Mutations in an antibody Fv against a UPF0033 domain-containing protein

The target was the UPF0033 domain-containing protein from Candidatus Synechococcus spongiarum.

Target sequence: MGLDLRGVPCPLNAVRCQLAFEKLTVGEGLRVTLDSGEPLESVVRQFLDAGQQVDVEINSEQDATVLVTRLSP

Starting Fv, with the heavy and light chains each numbered sequentially: VH: EVQLVQSGAEVKKPGASVKVSCKASGYTFTDYNIHWVRQAPGQGLEWIGGISPGEALKYYRRKFQGRVTMTADTSTSTVYMELSSLRSEDTAVYYCARAAGLSEDLSSALAYWGQGTLVTVSS VL: DVQVTQSPSSLSASVGDRVTITCRSSQSVTRSNGKKKLSWYLHKPGKAPQLLIYDNSNRFSGVPDRFSGSGSGTDFTLTISSLQPEDFATYYCLQYWSLPRTFGQGTKVEIK

The predicted pose of the binder on its target:
């Protein structure tokens, strides 16, 4: 599942990530592209605090793609 | 106090892989990320990536994506960095470094460093 | 990637000298909370790098107060107020506003 949230400010980016994540089953992944800096850090923290797997692919100085893998129901 | 002790020097041929270990002590291992940084001869420091100790978070510099794998073993408080498809330009001293801030903080300085591991890639 | 450029590449100095090293970022490294995500490191051959200054102006634990950091926007300075024998080393700045983390090229401080 993929989501492009570049240009979406906090906290709206976090809410949209959460809504998309809630559609996943265990083992499924959500790919989210986010602006660098605070948007990226906020989403990473959100899913780490939720006990999920987070992998960051750095695209450029402007954005990164986060892969969140759902580990628990 | 806080110590990061790395594995010894390695000599590898091009195309091989190397796995460097970084054993942590003196703090709660699961609270802080470990980063990897290298320095090629005559060059400056180059950041490679980082990992949380539970492996819940991994992040790699784009040029290493696909060649680098970072893992952790919480039972031994050890982080590993494996670099594959080695080339001569991968000859460098490789350092592990602990982030200053908690593991979910991506914007943290590198507070404590390992002693370095020389990896030499030569024919 | 956010680039950081140090100057000078090297300098020669005597014990007791005041030394300044600059680091310029390709864009702002200031977060919305006002923290400037730039740090300074000291590195000697055969030794681990050592954190000196984090968040632009905070000395790390155990770092002598002759080391200070300052700056804003894209221009940052490490100052050593009175150079000591153990301060001859290569110095690096690091930006950590975004990933990837990027170091300056280094400034070698040599004995005159």
């Amino acid at each position: 599942m993929g989501l492009d949230l570049r240009g979406v400010p906090c906290p709206l980016n976090a809410v949209r990530c959460q809504l998309a994540f809630e559609k996943l089953t265990v083992g499924e992944g959500l790919r989210v592209t986010l602006d660098s800096g605070e948007p990226l850090e906020s989403v990473v923290r959100q899913f780490l605090d939720a006990g999920q797997q987070v992998d960051v692919e750095i695209n450029s100085e402007q954005d990164a793609t986060v892969l969140v893998t759902r580990l628990s129901p | 106090e806080v110590q990061l002790v790395q594995s010894g020097a390695e000599v590898k041929k091009p195309g091989a892989s190397v796995k460097v270990s970084c054993k942590a002590s003196g703090y709660t291992f699961t609270d802080y990320n470990i980063h990897w940084v290298r320095q090629a001869p005559g060059q400056g420091l180059e950041w490679i990536g980082g990992i949380s100790p539970g492996e819940a978070l991994k992040y790699y510099r784009r040029k290493f994506q696909g060649r680098v794998t970072m893992t952790a073993d919480t039972s031994t408080s050890t982080v590993y960095m494996e670099l594959s498809s080695l080339r001569s330009e991968d000859t460098a001293v490789y350092y592990c470094a602990r982030a200053a801030g908690l593991s979910e903080d991506l914007s943290s300085a590198l507070a404590y460093w390992g002693q370095g591991t020389l990896v030499t890639v030569s024919s | 990637d956010v680039q950081v450029t140090q100057s000078p590449s090297s300098l020669s100095a005597s014990v007791g000298d005041r030394v300044t090293i600059t680091c310029r970022s390709s864009q702002s490294v200031t977060r919305s909370n006002g923290k400037k995500k730039l740090s300074w490191y000291l590195h000697k051959p055969g030794k681990a790098p050592q954190l000196l200054i984090y968040d632009n102006s905070n000395r790390f634990s155990g770092v002598p107060d002759r080391f200070s950091g300052s700056g804003s926007g894209t221009d940052f300075t490490l100052t050593i107020s009175s150079l000591q024998p153990e301060d001859f080393a290569t110095y690096y700045c690091l930006q950590y506003w975004s990933l990837p983390r990027t170091f300056g090229q280094g400034t070698k401080v040599e004995i005159k």

All structures and effects on binding described here were predicted by computation, and none was measured.

Design 1. The starting Fv, which served as the initial reference, received heavy A56P in CDR-H2 and light Q95H in CDR-L3. Together they were predicted to improve binding. Heavy A56 had made a main-chain hydrogen bond with target V54, and the proline kept it while laying its ring against target L48 and Q53. Light Q95 had no persistent partner on the target, whereas the histidine hydrogen-bonded to target E61. Nearby, heavy E55 traded its backbone hydrogen bond to target Q53 for a salt bridge with target R45 and contact with L48, and heavy Y60 gained a main-chain bond with target V56. Heavy R62 lost its hydrogen bond to the backbone of target N59, and heavy E104 came away from target R45. Proline may have steadied CDR-H2 against the target strand, but neither mutation was tested alone, so the credit could not be divided. Both were carried forward in the new reference.

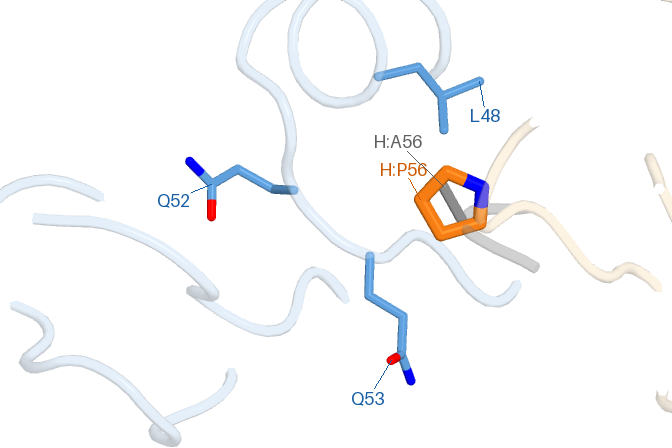
Heavy A56P beside target L48, Q52 and Q53, with the old side chain in gray, the new one in orange and target residues in blue. Each close-up shows one of several predicted models, with close polar atoms joined by dashes; a bond that most other predictions lack is treated as absent in the text.

Design 2. Heavy P56N was predicted to impair binding severely. The proline had rested against target L48 and Q53 while its backbone paired with target V54. With asparagine the Fv could not be placed reliably on the target, so there were no new contacts to inspect. A polar amide would plausibly be a poor neighbour for a leucine, and it would also release the backbone restraint of the proline ring. The reference kept heavy P56.

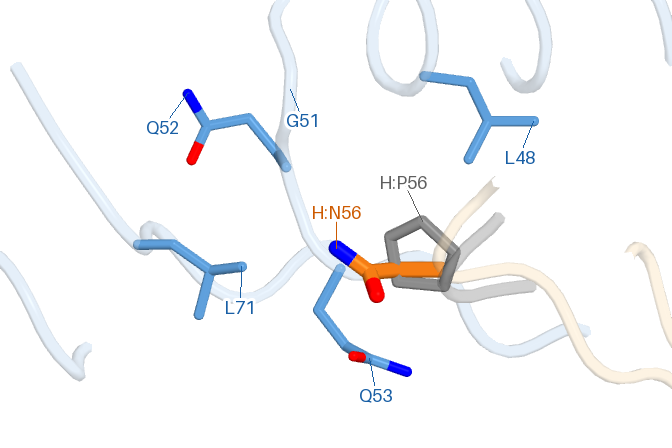
Heavy P56N with target L48, G51, Q52, Q53 and L71.

Design 3. With heavy L106F, in CDR-H3, the modelled interaction got stronger. In the reference the leucine only grazed target E41, but the phenylalanine lay against both E41 and V44 on the target helix. The larger side chain probably bridged a gap, offering a flat nonpolar face to the valine and to the methylene groups of the glutamate. This design became the reference.

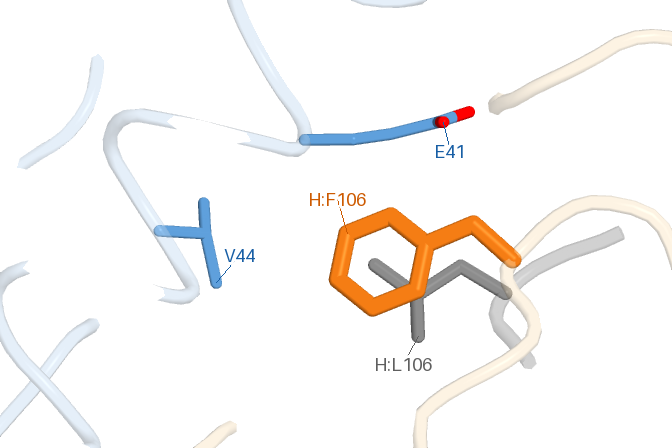
Heavy L106F with target E41 and V44.

Design 4. The CDR-H2 mutation heavy E55L was predicted to destabilize the complex greatly. The glutamate had done two jobs on the target helix, pairing its charge with R45 and leaning on L48. No dependable arrangement of the complex emerged with leucine. It could in principle have supplied the nonpolar contact but not the salt bridge, which suggested that the negative charge mattered here. The mutation was dropped.

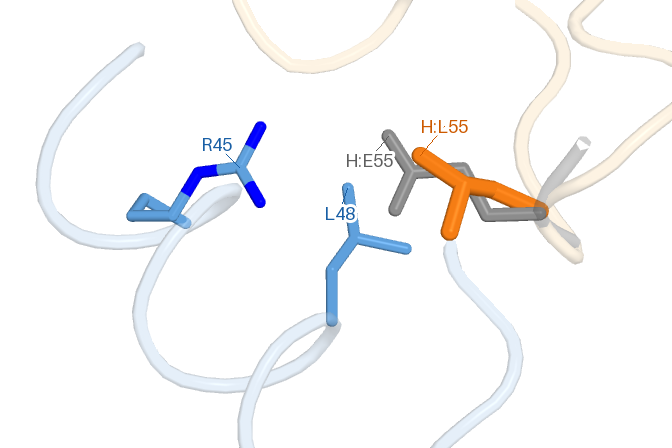
Heavy E55L with target R45 and L48.

Design 5. Heavy position 56 was changed again, by P56F, and the modelled interaction got much weaker. In place of the proline's contacts with target L48, Q53 and V54 there was, as with asparagine, no trustworthy binding mode. Hydrophobicity alone was evidently not enough. Since alanine and proline were both accommodated and two larger residues were not, the likeliest reading was that this position needed a compact side chain to let the two backbones meet. The reference was unchanged.

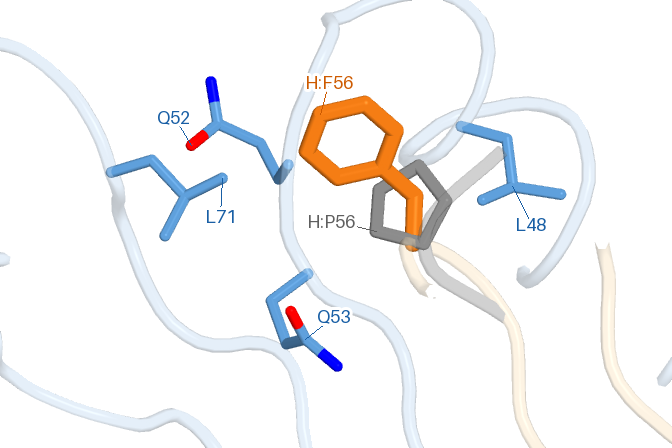
Heavy P56F with target L48, Q52, Q53 and L71.

Design 6. Light W97E, in CDR-L3, was predicted to be very harmful. The tryptophan had covered S36 and G37 in a target loop, where the absence of a side chain on glycine lets a flat ring approach the backbone. The glutamate variant gave no reliable model of the complex. It presumably lost that broad surface, and it may also have brought a negative charge too near target E38 and E41. Light W97 stayed in the reference.

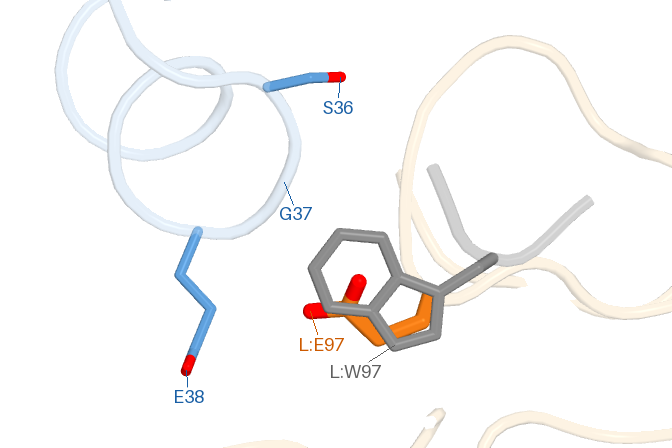
Light W97E with target S36, G37 and E38.

Design 7. Further along CDR-L3, light P100L was predicted to improve binding substantially. The leucine touched the same target residues as the proline had, I58 and E61. Elsewhere, light Q27 came into contact with target E61, while light T102 lost its hydrogen bond to that residue. These modest changes did not account for so large an effect. Leucine may have fitted more snugly against the isoleucine, or removing the proline may have let the loop relax. The mutation was carried into the reference.

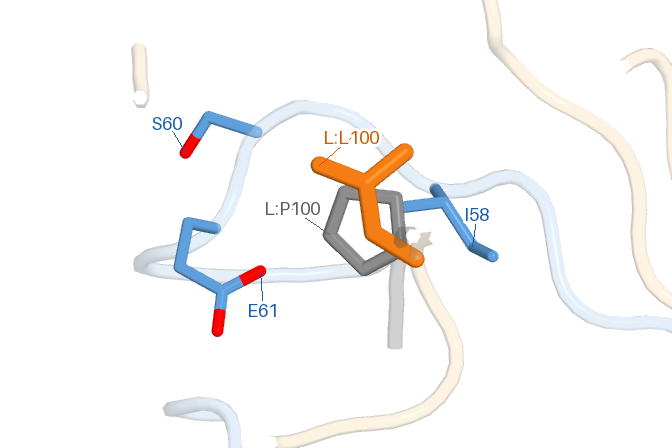
Light P100L with target I58, S60 and E61.

Design 8. Light S32H, in CDR-L1, left predicted binding about the same. The serine had hydrogen-bonded to target E38, and the histidine found no lasting contact with the target. Hydrogen bonds from light Q27 to target Q62 and from light H95 to target E61 also disappeared. These polar contacts seemed to contribute little, as often happens where water can replace either partner. With nothing gained, the reference kept light S32.

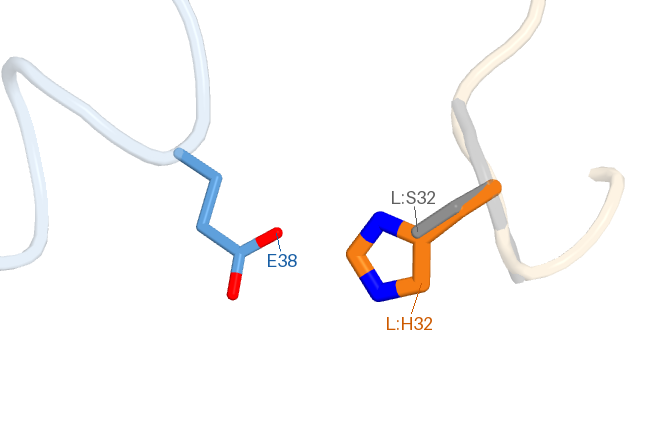
Light S32H with target E38.

Design 9. Light L99F, in CDR-L3, was predicted to stabilize the complex. The leucine had sat against target L40 and V56. Phenylalanine gave up target V56 but kept L40 and reached E41 and V44 on the target helix, as well as I58 on the target strand. The ring appeared to fill the largely nonpolar space between helix and strand more completely, and it shared target E41 and V44 with heavy F106. This design replaced the reference.

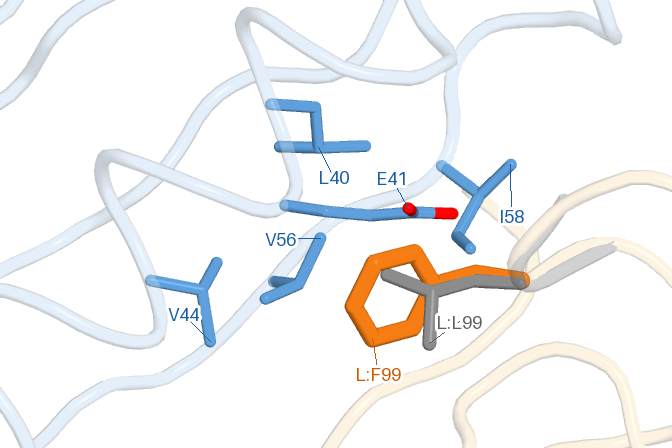
Light L99F with target L40, E41, V44, V56 and I58.

Design 10. The modelled interaction got weaker with light W97Y. Where tryptophan had lain against target S36 and G37, tyrosine only brushed target G37 and E41. Light S98 gained a hydrogen bond to target E41, and light D1 lost contact with target S60. The penalty was milder than that of glutamate in design 6, consistent with a site that favored a broad aromatic surface and was only partly covered by a single ring. The mutation was not kept.

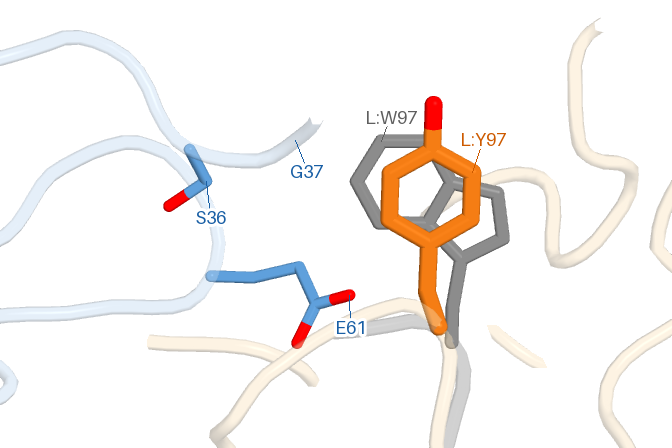
Light W97Y with target S36, G37 and E61.

Design 11. Light R31S, in CDR-L1, was predicted to be harmless but brought no advantage. The arginine's salt bridge with target E41 was lost, and the serine made no consistent contact of its own. Light D1 also let go of target S60 and the backbone of E61, and light F99 moved off target I58. Light S98, however, picked up a hydrogen bond to target E41. Either that bond compensated or the salt bridge had been worth little to begin with. The reference retained light R31.

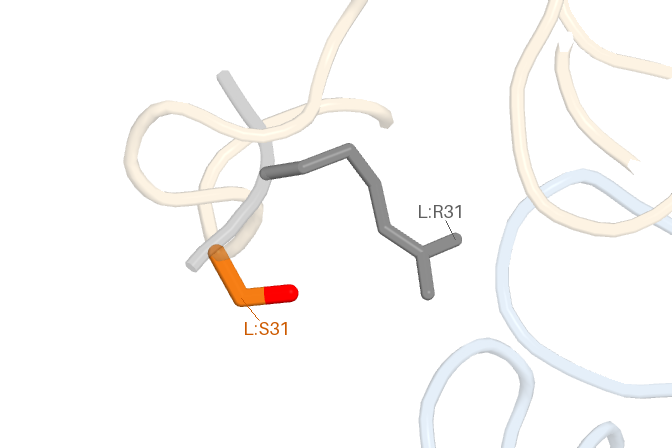
Light R31S, with the old binder superimposed on the new pose and no target residue near enough to be drawn.

Design 12. Heavy L57V, in CDR-H2, was predicted to impair binding. Both side chains contacted target L48 and V54, so the immediate partners did not explain the difference. Elsewhere, heavy E55 came close to the like charge of target D49, and heavy F106 lost its contact with target E41. The shorter, beta-branched valine may have needed a small shift of the Fv to reach the same patch, at a cost to other residues. Leucine remained in the reference.

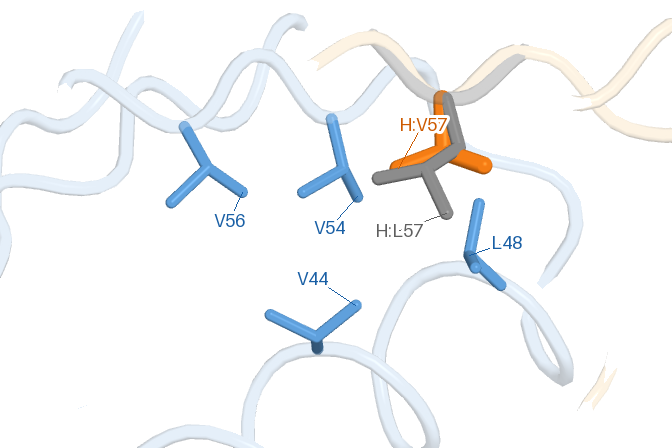
Heavy L57V with target V44, L48, V54 and V56.

Design 13. The CDR-L3 mutation light S98R was predicted to destabilize the complex markedly. The serine had only skimmed target S36, G37, L40, E41 and E61. Arginine pressed against target G37 and E41 and formed a salt bridge with the latter, and the backbone of heavy P56 gained a hydrogen bond to target Q53. Against this, heavy F106 lost contact with target V44, heavy E55 with target L48, and light D1 with target S60. A long side chain in such a confined spot probably displaced the helix from its nonpolar contacts with the heavy chain, a loss that the new ion pair could not repay. The reference kept light S98.

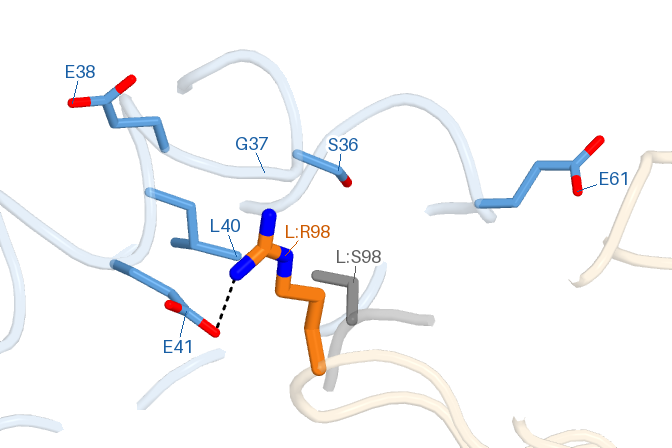
Light S98R with target S36, G37, E38, L40, E41 and E61.

Design 14. With light L100Y, the modelled interaction got weaker. Tyrosine preserved the leucine's contacts with target I58 and E61 and added target S60, while light S98 gained a hydrogen bond to target E41. Light D1, however, lost its hold on target S60 and the backbone of E61. The same losses had been tolerated in design 11, so they were unlikely to be the whole cause. Taken with design 7, the result suggested that a medium-sized aliphatic side chain fitted here better than either a constrained proline or a bulky ring with a polar tip. The mutation was set aside.

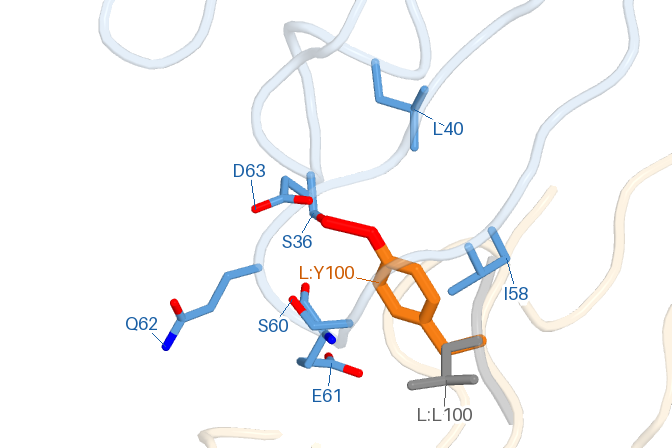
Light L100Y with surrounding target residues, including L40, I58, S60 and E61.

Design 15. Light R31H was predicted to make essentially no difference to binding. Histidine made only glancing contact with target E41, in place of the arginine's salt bridge. The surroundings responded as in design 11: light S98 hydrogen-bonded to target E41, light D1 released target S60 and E61, and light F99 left target I58. Similar outcomes for arginine, serine and histidine argued that this position was permissive. The reference stayed as it was.

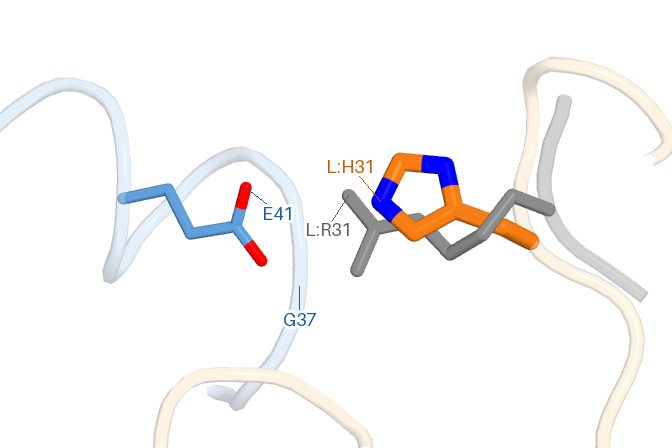
Light R31H with target G37 and E41.

The best design overall was design 9, which carried heavy A56P and L106F together with light Q95H, L99F and P100L. It was predicted to bind much better than the starting Fv, and its interface was modelled with confidence.

Final Fv: VH: EVQLVQSGAEVKKPGASVKVSCKASGYTFTDYNIHWVRQAPGQGLEWIGGISPGEPLKYYRRKFQGRVTMTADTSTSTVYMELSSLRSEDTAVYYCARAAGLSEDFSSALAYWGQGTLVTVSS VL: DVQVTQSPSSLSASVGDRVTITCRSSQSVTRSNGKKKLSWYLHKPGKAPQLLIYDNSNRFSGVPDRFSGSGSGTDFTLTISSLQPEDFATYYCLHYWSFLRTFGQGTKVEIK

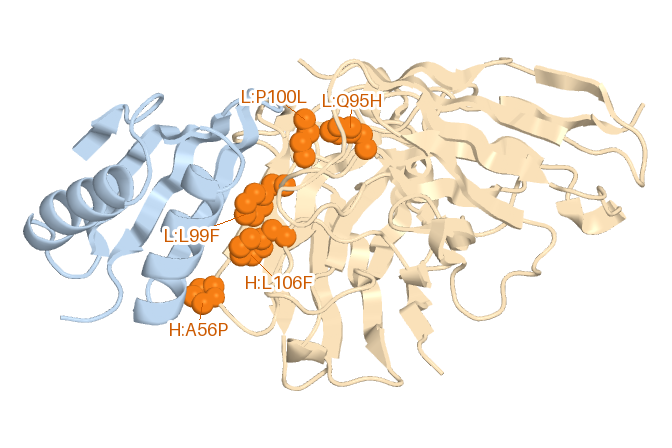
The whole final complex, with the target in pale blue, the Fv in pale orange and the side chains that differ from the start as orange spheres.

The predictions favored a binder that paired its backbone with the target strand and covered the adjoining nonpolar surface. Heavy P56, K58, Y60 and R62 made the main-chain bonds along target V54, V56 and I58, and heavy R62 added a salt bridge with target E57. Beside that pairing, the preferred residues were a compact one at heavy 56, leucine rather than valine at heavy 57, and glutamate at heavy 55 facing target R45. Phenylalanines at heavy 106 and light 99 suited the target helix around E41 and V44, leucine at light 100 suited target I58 and E61, and tryptophan at light 97 suited the target loop at S36 and G37. Light H95 also lay against target E61, although its own contribution was never isolated.

The predictions disfavored larger side chains at heavy 56, leucine in place of the acid at heavy 55, a smaller ring or an acid at light 97, arginine at light 98 and tyrosine at light 100. The polar contacts of light 31 and 32 could each be given up with little predicted effect. On this target, close nonpolar fit around an intact backbone pairing appeared to be a better guide than adding a salt bridge.